# Reading a minibinder's interface with Prp

How do you grip a helical surface where small alanines lie among larger nonpolar side chains and acidic groups? A binder has to match that uneven shape while leaving polar atoms with partners or access to water. This is the problem posed by our site on the ribosomal processing cysteine protease Prp.

The target sequence: MIRAVFHTNQDHGIASFEMTGHADHGDYGQDIVCAAVSALAIATVNGLERVVKQPATITADHANGGLLKVSSIDPGHDSQILMQTFLEAMLDIQEQYAENIDIKMS

The starting minibinder, 73 residues long: MSFQERLIAKVAELVARGDYDEAKRYLDENLPERFALYRFNLHMILDSGMPAELVKALGEVFAASMRRADEQQ

This is the structural model for those sequences.
């Protein structure tokens, strides 16, 4: 099961995001969701770095089902639009695949 | 096969051939404005150079969401 946590601050911006279980293997439904979420997360991080040009701090570990932690996300408009777009896409996936992914706000 | 599923299948085919710019153009020409969120995220993974398998996975998941939204109208 994929688990994702988005950490918001008092300014209601997304300050960090972490995800586990996206490199796990399972049945077809789990595999397709893992692939989809991994692609989306990597592309979002690339967008922060290459398009917004406000890179975040990234920790990644492929072992034990995978860990991705993205922190120090810039609170400015462009980074937050990208992060909100990513969150909305993740919530959309959860709505269809609730047995495969769990998303929490903190 | 729904419109959204056929569209994603074509995008994945173009990516498998290495035609990333054509895949992006196909999305722009064929995915309606109401699905702009999905188009934006698909553009992001194409710009990142994701292999066709990953493009297809995200696209299939998105196609299911887009189909559900249209069926509820």
């Amino acid at each position: 099961m994929i688990r994702a946590v988005f950490h918001t601050n008092q300014d209601h911006g997304i300050a960090s995001f972490e995800m586990t279980g996206h490199a796990d293997h399972g049945d077809y439904g789990q595999d397709i969701v893992c692939a989809a979420v991994s692609a989306l997360a990597i592309a979002t991080v690339n967008g922060l770095e290459r398009v917004v040009k406000q890179p975040a701090t990234i920790t990644a570990d492929h072992a034990n089902g995978g860990l991705l932690k993205v922190s120090s996300i810039d609170p400015g408009h462009d980074s937050q639009i990208l992060m909100q777009t990513f969150l909305e896409a993740m919530l959309d996936i959860q709505e269809q695949y609730a047995e495969n992914i769990d998303i929490k706000m903190s | 096969m729904s419109f959204q599923e056929r569209l994603i299948a074509k995008v994945a085919e173009l990516v498998a051939r290495g035609d990333y710019d054509e895949a992006k153009r196909y999305l722009d020409e064929n995915l309606p404005e109401r699905f702009a969120l999905y188009r934006f995220n698909l553009h992001m993974i194409l710009d990142s150079g994701m292999p066709a398998e990953l493009v297809k996975a995200l696209g299939e998941v998105f196609a299911a969401s887009m189909r559900r939204a249209d069926e509820q109208q």

All structures and effects on binding here are computed, not measured, and reflect how a structure prediction model judges the interface.

At the start, binder helices 3 and 4 and the loop between them face the target's helices. Each mutant is made from the template, meaning the best design so far, and compared with it.

## 1. L54->I and L58->M

Tell me, does L54->I with L58->M compromise binding?

Prediction: Yes, binding is compromised. In the template, binder L54 rests on target A35 and binder L58 on target A36. The mutant docks differently, with binder M58 taking over target A35 and I54 left without a steady partner. Both replacements are nonpolar, so shape is the likely problem.

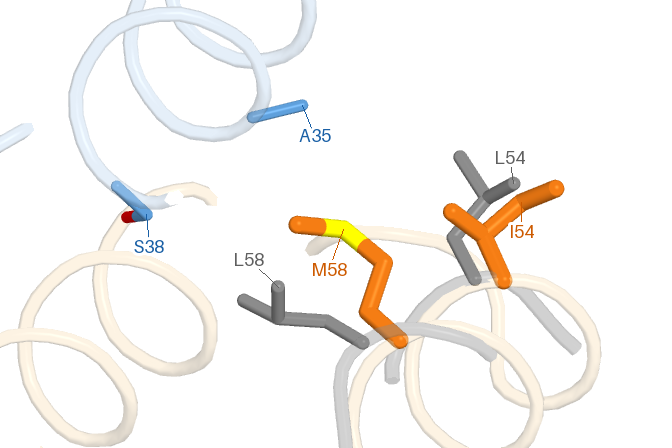
L54->I and L58->M near target A35 and S38, with the template laid onto the new pose (old side chains gray, new ones orange, target residues blue). These views use one predicted model apiece and draw its polar contacts as dashes; the text counts only contacts that most of the models share.

## 2. E60->D and R68->N

Is the mutant with E60->D and R68->N predicted to bind more strongly or more weakly?

Prediction: Far more weakly. Binder E60 hydrogen-bonds to target Y28 and lies against target I32, while binder R68 only grazes target E95 and Q96. With both shortened, the binder cannot be placed reliably, and we cannot separate their effects.

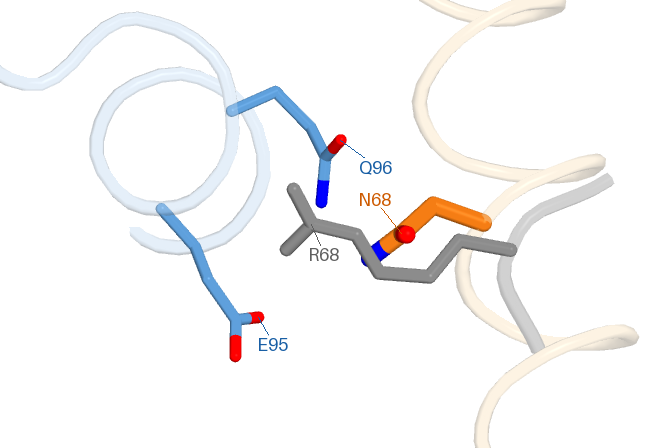
R68->N beside target E95 and Q96.

## 3. K10->R

Will the target be bound less tightly after K10->R?

Prediction: No, about equally tightly. On binder helix 1, neither positive side chain keeps steady contact with the target. Binder M44 loses touch with target T44 at no evident cost, and the template stays.

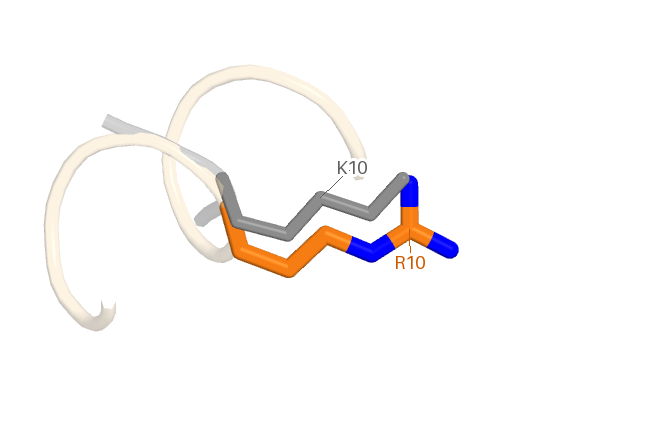
K10->R, with no target residue near enough to draw.

## 4. Y38->H and M44->S

Is it true that Y38->H with M44->S would leave binding unaffected?

Prediction: No, binding would drop sharply. On helix 3, binder Y38 leans on target D92 and hydrogen-bonds to it, while binder M44 covers target A43, T44 and L82. The mutant has no dependable docking. Serine probably leaves that patch uncovered, though histidine's shorter reach could also matter.

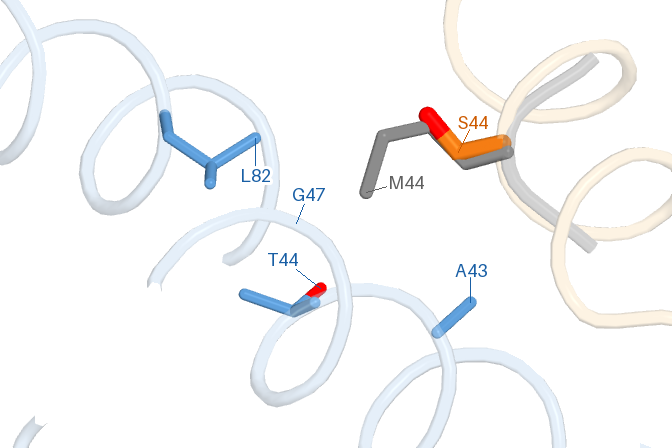
M44->S laid onto the template's pose, near target A43, T44, G47 and L82.

## 5. L37->I and S48->A

Does L37->I with S48->A leave affinity intact?

Prediction: No, affinity drops steeply. Binder L37 touches target E88, and binder S48 meets target A43 and hydrogen-bonds to target N46. Alanine lacks the hydroxyl for that bond, and isoleucine branches closer to the helix backbone. Either might explain why the mutant's placement becomes uncertain.

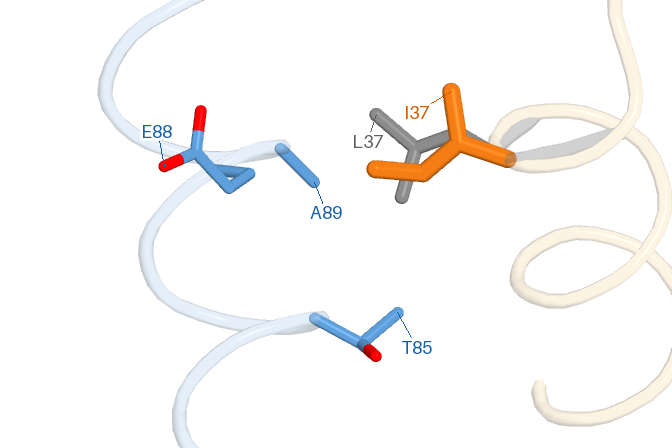
L37->I laid onto the template's pose, near target T85, E88 and A89.

## 6. L37->E and F40->Y

In what direction, if any, would L37->E with F40->Y move binding?

Prediction: Far downward. No trustworthy complex emerges, so reason from the template. Binder E37 would put a negative charge beside target E88, and binder Y40 would add a hydroxyl where phenylalanine meets target L82 and T85. Both are plausible penalties.

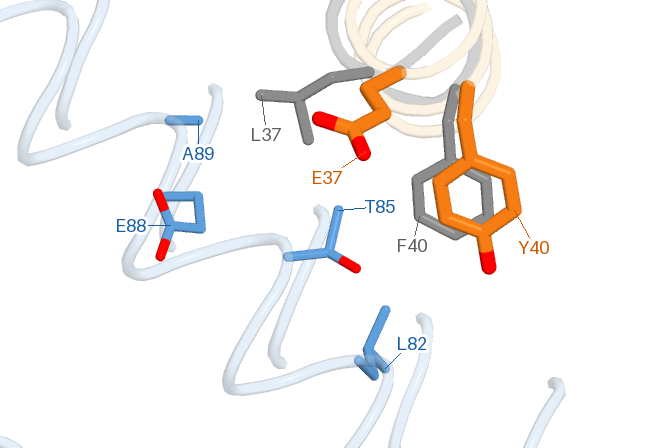
L37->E and F40->Y laid onto the template's pose, near target L82, T85, E88 and A89.

## 7. F40->D

Tell me, does F40->D alone compromise binding?

Prediction: Yes, severely. The ring resting on target L82 and T85 gives way to a short, charged group, and the binder has no convincing placement. This single substitution suggests that the patch needs nonpolar cover.

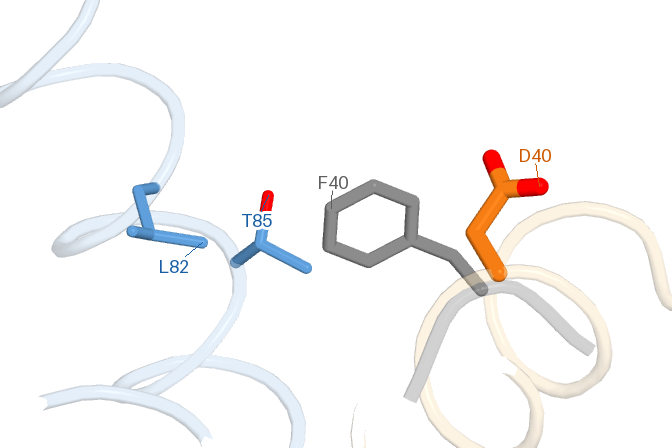
F40->D laid onto the template's pose, near target L82 and T85.

## 8. I45->L and R68->F

Is I45->L with R68->F predicted to strengthen or weaken binding?

Prediction: To weaken it. Binder I45 sits on target A39 and A43, but in the mutant's altered pose L45 meets target C34. Binder position 68 moves from skimming target E95 and Q96 to lying against target R50. The new contacts apparently do not repay the rearrangement.

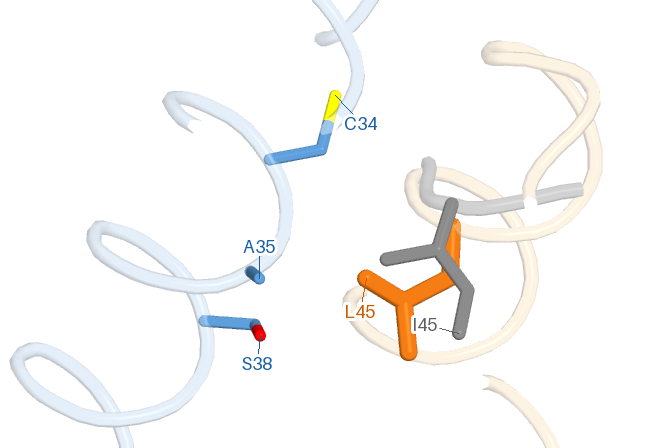
I45->L near target C34, A35 and S38, with the template laid onto the new pose.

## 9. M50->F and A64->N

Will the target be bound less tightly after M50->F and A64->N?

Prediction: Yes, much less tightly. From the binder's loop, M50 reaches target A39 and I42, while binder A64 only brushes target Q96. A rigid ring may fit less readily than flexible methionine, but the mutant's pose is uncertain and asparagine could share the blame.

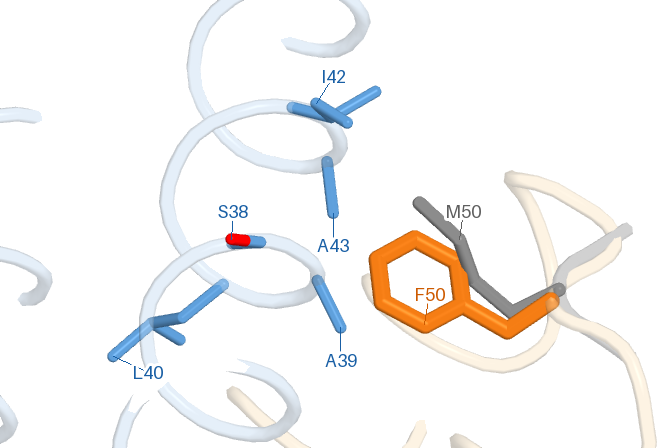
M50->F laid onto the template's pose, near target A39, I42 and A43.

## 10. L58->G and A64->I

Is it true that L58->G with A64->I would leave binding unaffected?

Prediction: No, binding would fall a long way. Glycine removes the side chain covering target A36 and may loosen binder helix 4, while isoleucine adds bulk near target Q96. Either could be why no reliable complex appears.

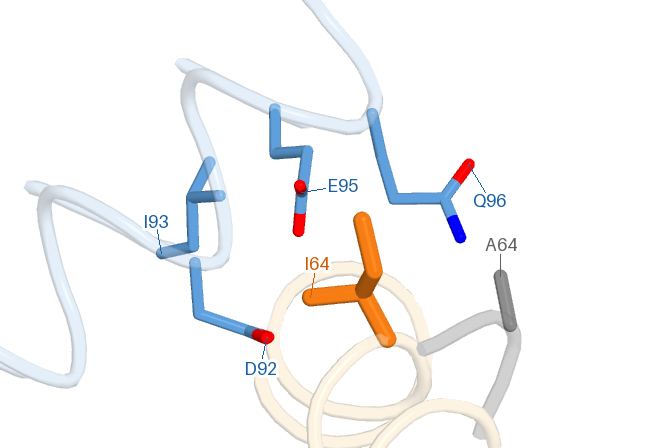
A64->I laid onto the template's pose, near target D92, I93, E95 and Q96.

## 11. E60->T and V61->I

Does E60->T with V61->I leave affinity intact?

Prediction: Affinity actually increases greatly, and this mutant becomes the template. Binder T60 keeps target I32 but gives up the hydrogen bond to target Y28. Binder I61 retains target I32, I93 and Y97, loses A36, and gains a backbone hydrogen bond with target Q96. Elsewhere, binder M44 lets go of target T44.

Isoleucine's extra carbon may fill the space between these nonpolar neighbours better, though threonine could also contribute. The bond to target Y28 appears dispensable.

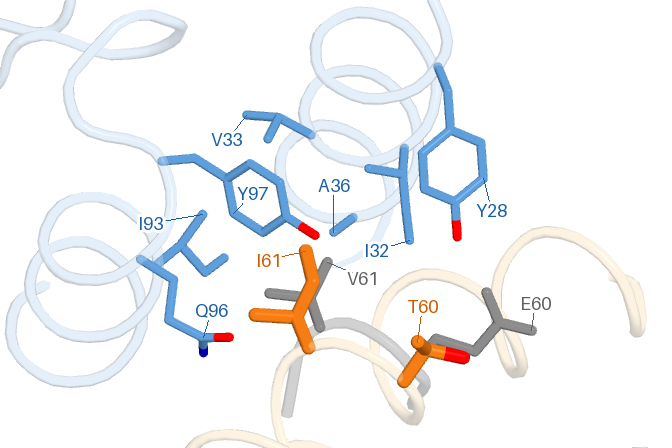
E60->T and V61->I among target Y28, I32, I93, Q96 and Y97.

## 12. A57->L and I61->V

In what direction, if any, would A57->L with I61->V move binding?

Prediction: Steeply downward. The binder shifts, and neither new residue holds a steady contact. Binder A57 lies just within reach of target I32, A35 and A36, so leucine may crowd them. Valine makes several contacts in the starting design, so its return alone seems an incomplete explanation.

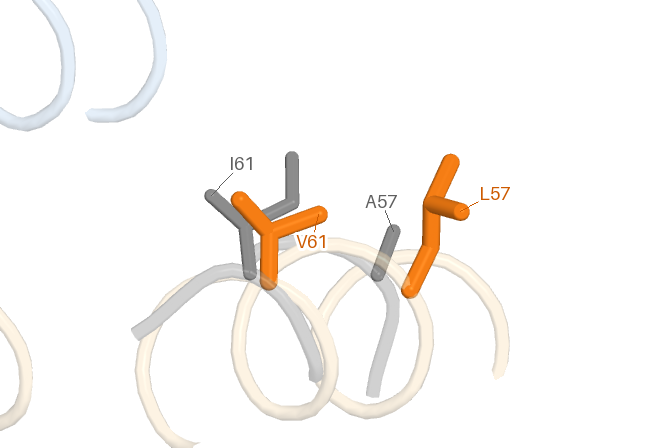
A57->L and I61->V, with the template laid onto the new pose and no target residue near enough to draw.

## 13. L37->Y

Tell me, does L37->Y compromise binding?

Prediction: No, binding stays about the same. Binder Y37 keeps target E88, loses T85, and hydrogen-bonds to target D92 and the backbone of A89. Binder A57 also settles onto target A35. However, binder Y38 loses its hold on target D92, and binder F40 loses target L82. Gains and losses seem to cancel, and the template keeps leucine.

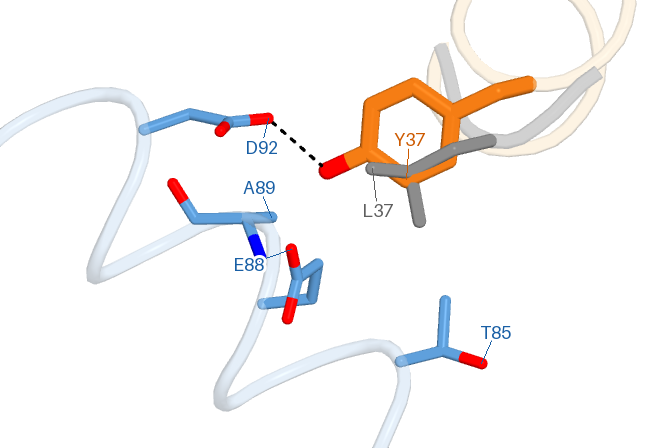
L37->Y beside target T85, E88, A89 and D92.

## 14. A12->V

Is A12->V predicted to strengthen or weaken binding?

Prediction: To strengthen it, so V12 joins the template. Neither residue at this helix 1 position steadily touches the target, although binder N41 gains a hydrogen bond to the backbone of target T85. The effect is presumably indirect, and the contacts do not show how it arises.

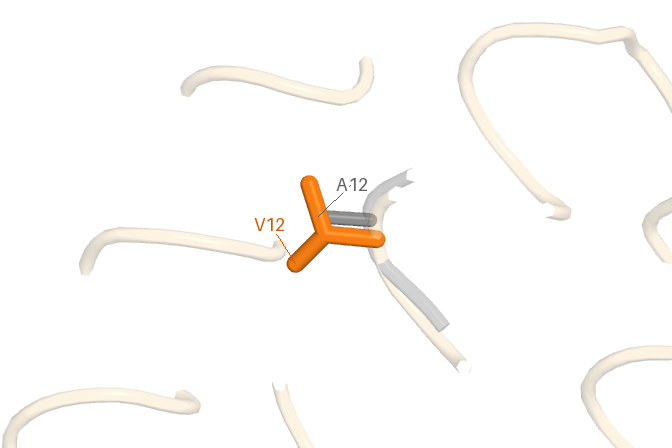
A12->V, with no target residue near enough to draw.

## 15. A57->V and I61->K

Will the target be bound less tightly after A57->V and I61->K?

Prediction: Yes, far less tightly. The mutant cannot be docked with confidence. Lysine would bring a charge to where binder I61 nestles among target I32, I93 and Y97, probably a costly burial. Valine may also crowd target A35 and A36.

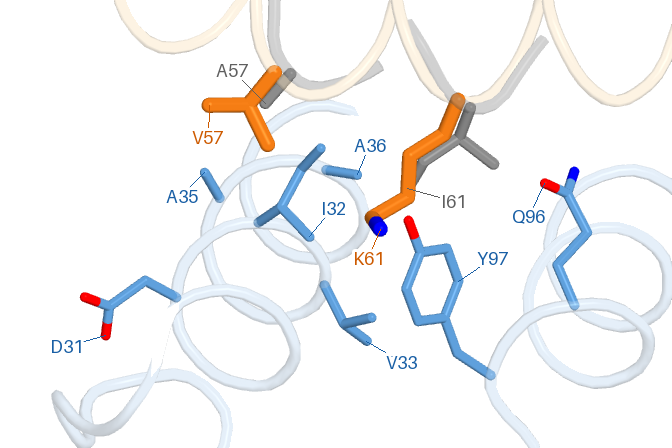
A57->V and I61->K laid onto the template's pose, near target I32, A35, A36, Q96 and Y97.

## 16. Y38->H and F40->W

Is it true that Y38->H with F40->W would leave binding unaffected?

Prediction: No, binding would drop heavily. The binder relocates, and its position 38 trades target D92 for I42. Binder position 40 leaves target L82 and T85 for M19, T20, A60 and G66 through L68, hydrogen-bonding to the backbone of target G66. Tryptophan may be too large for the original patch, or histidine a poor partner for target D92. A well-surrounded side chain need not mean a better interface.

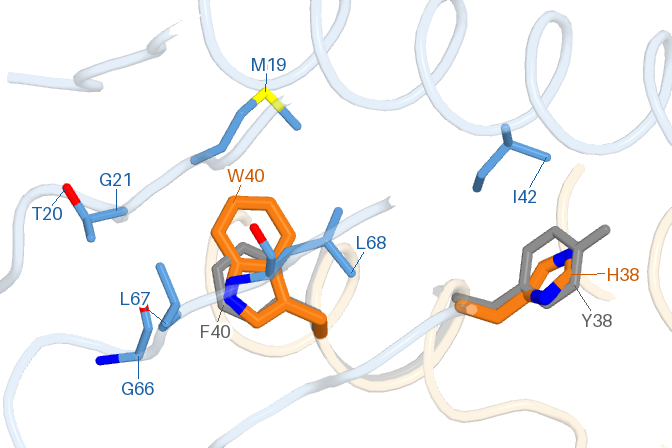
Y38->H and F40->W near target M19, T20, I42 and G66 through L68, with the template laid onto the new pose.

## What does this target want?

The best design carries A12->V, E60->T and V61->I. It is predicted to bind far better than the start, with a confidently modelled interface.

Its sequence: MSFQERLIAKVVELVARGDYDEAKRYLDENLPERFALYRFNLHMILDSGMPAELVKALGTIFAASMRRADEQQ

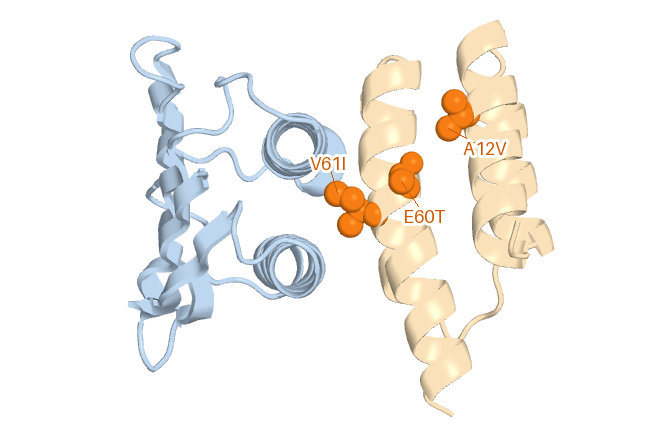
The whole final complex, with the target pale blue, the binder pale orange and side chains that differ from the start as orange spheres.

The predictions favor a closely fitted nonpolar face. Binder F40 and M44 cover target L82 and its neighbours, while binder I45, M50, L54 and L58 cover the alanine-rich stretch from target A35 to A43. Binder I61, favored together with T60, bridges target I32, I93 and Y97. Away from the interface, valine is preferred to alanine at binder position 12.

The favored design also keeps hydrogen-bonding side chains: binder Y38 and S65 for target D92, S65 also for target Q96, binder S48 for target N46, and binder N41 for the backbone of target T85. Binder position 37 accepts leucine or tyrosine.

What should you avoid in the binder? The clearest predicted warning is aspartate at 40. Paired substitutions also caution, less specifically, against charge at 37 or 61, extra bulk at 40, 50, 57 or 64, trimming 38, 44, 48 or 58, and D60 with N68. Even swaps between leucine and isoleucine deserve care, because the predictions seem to favor shape as much as nonpolar character.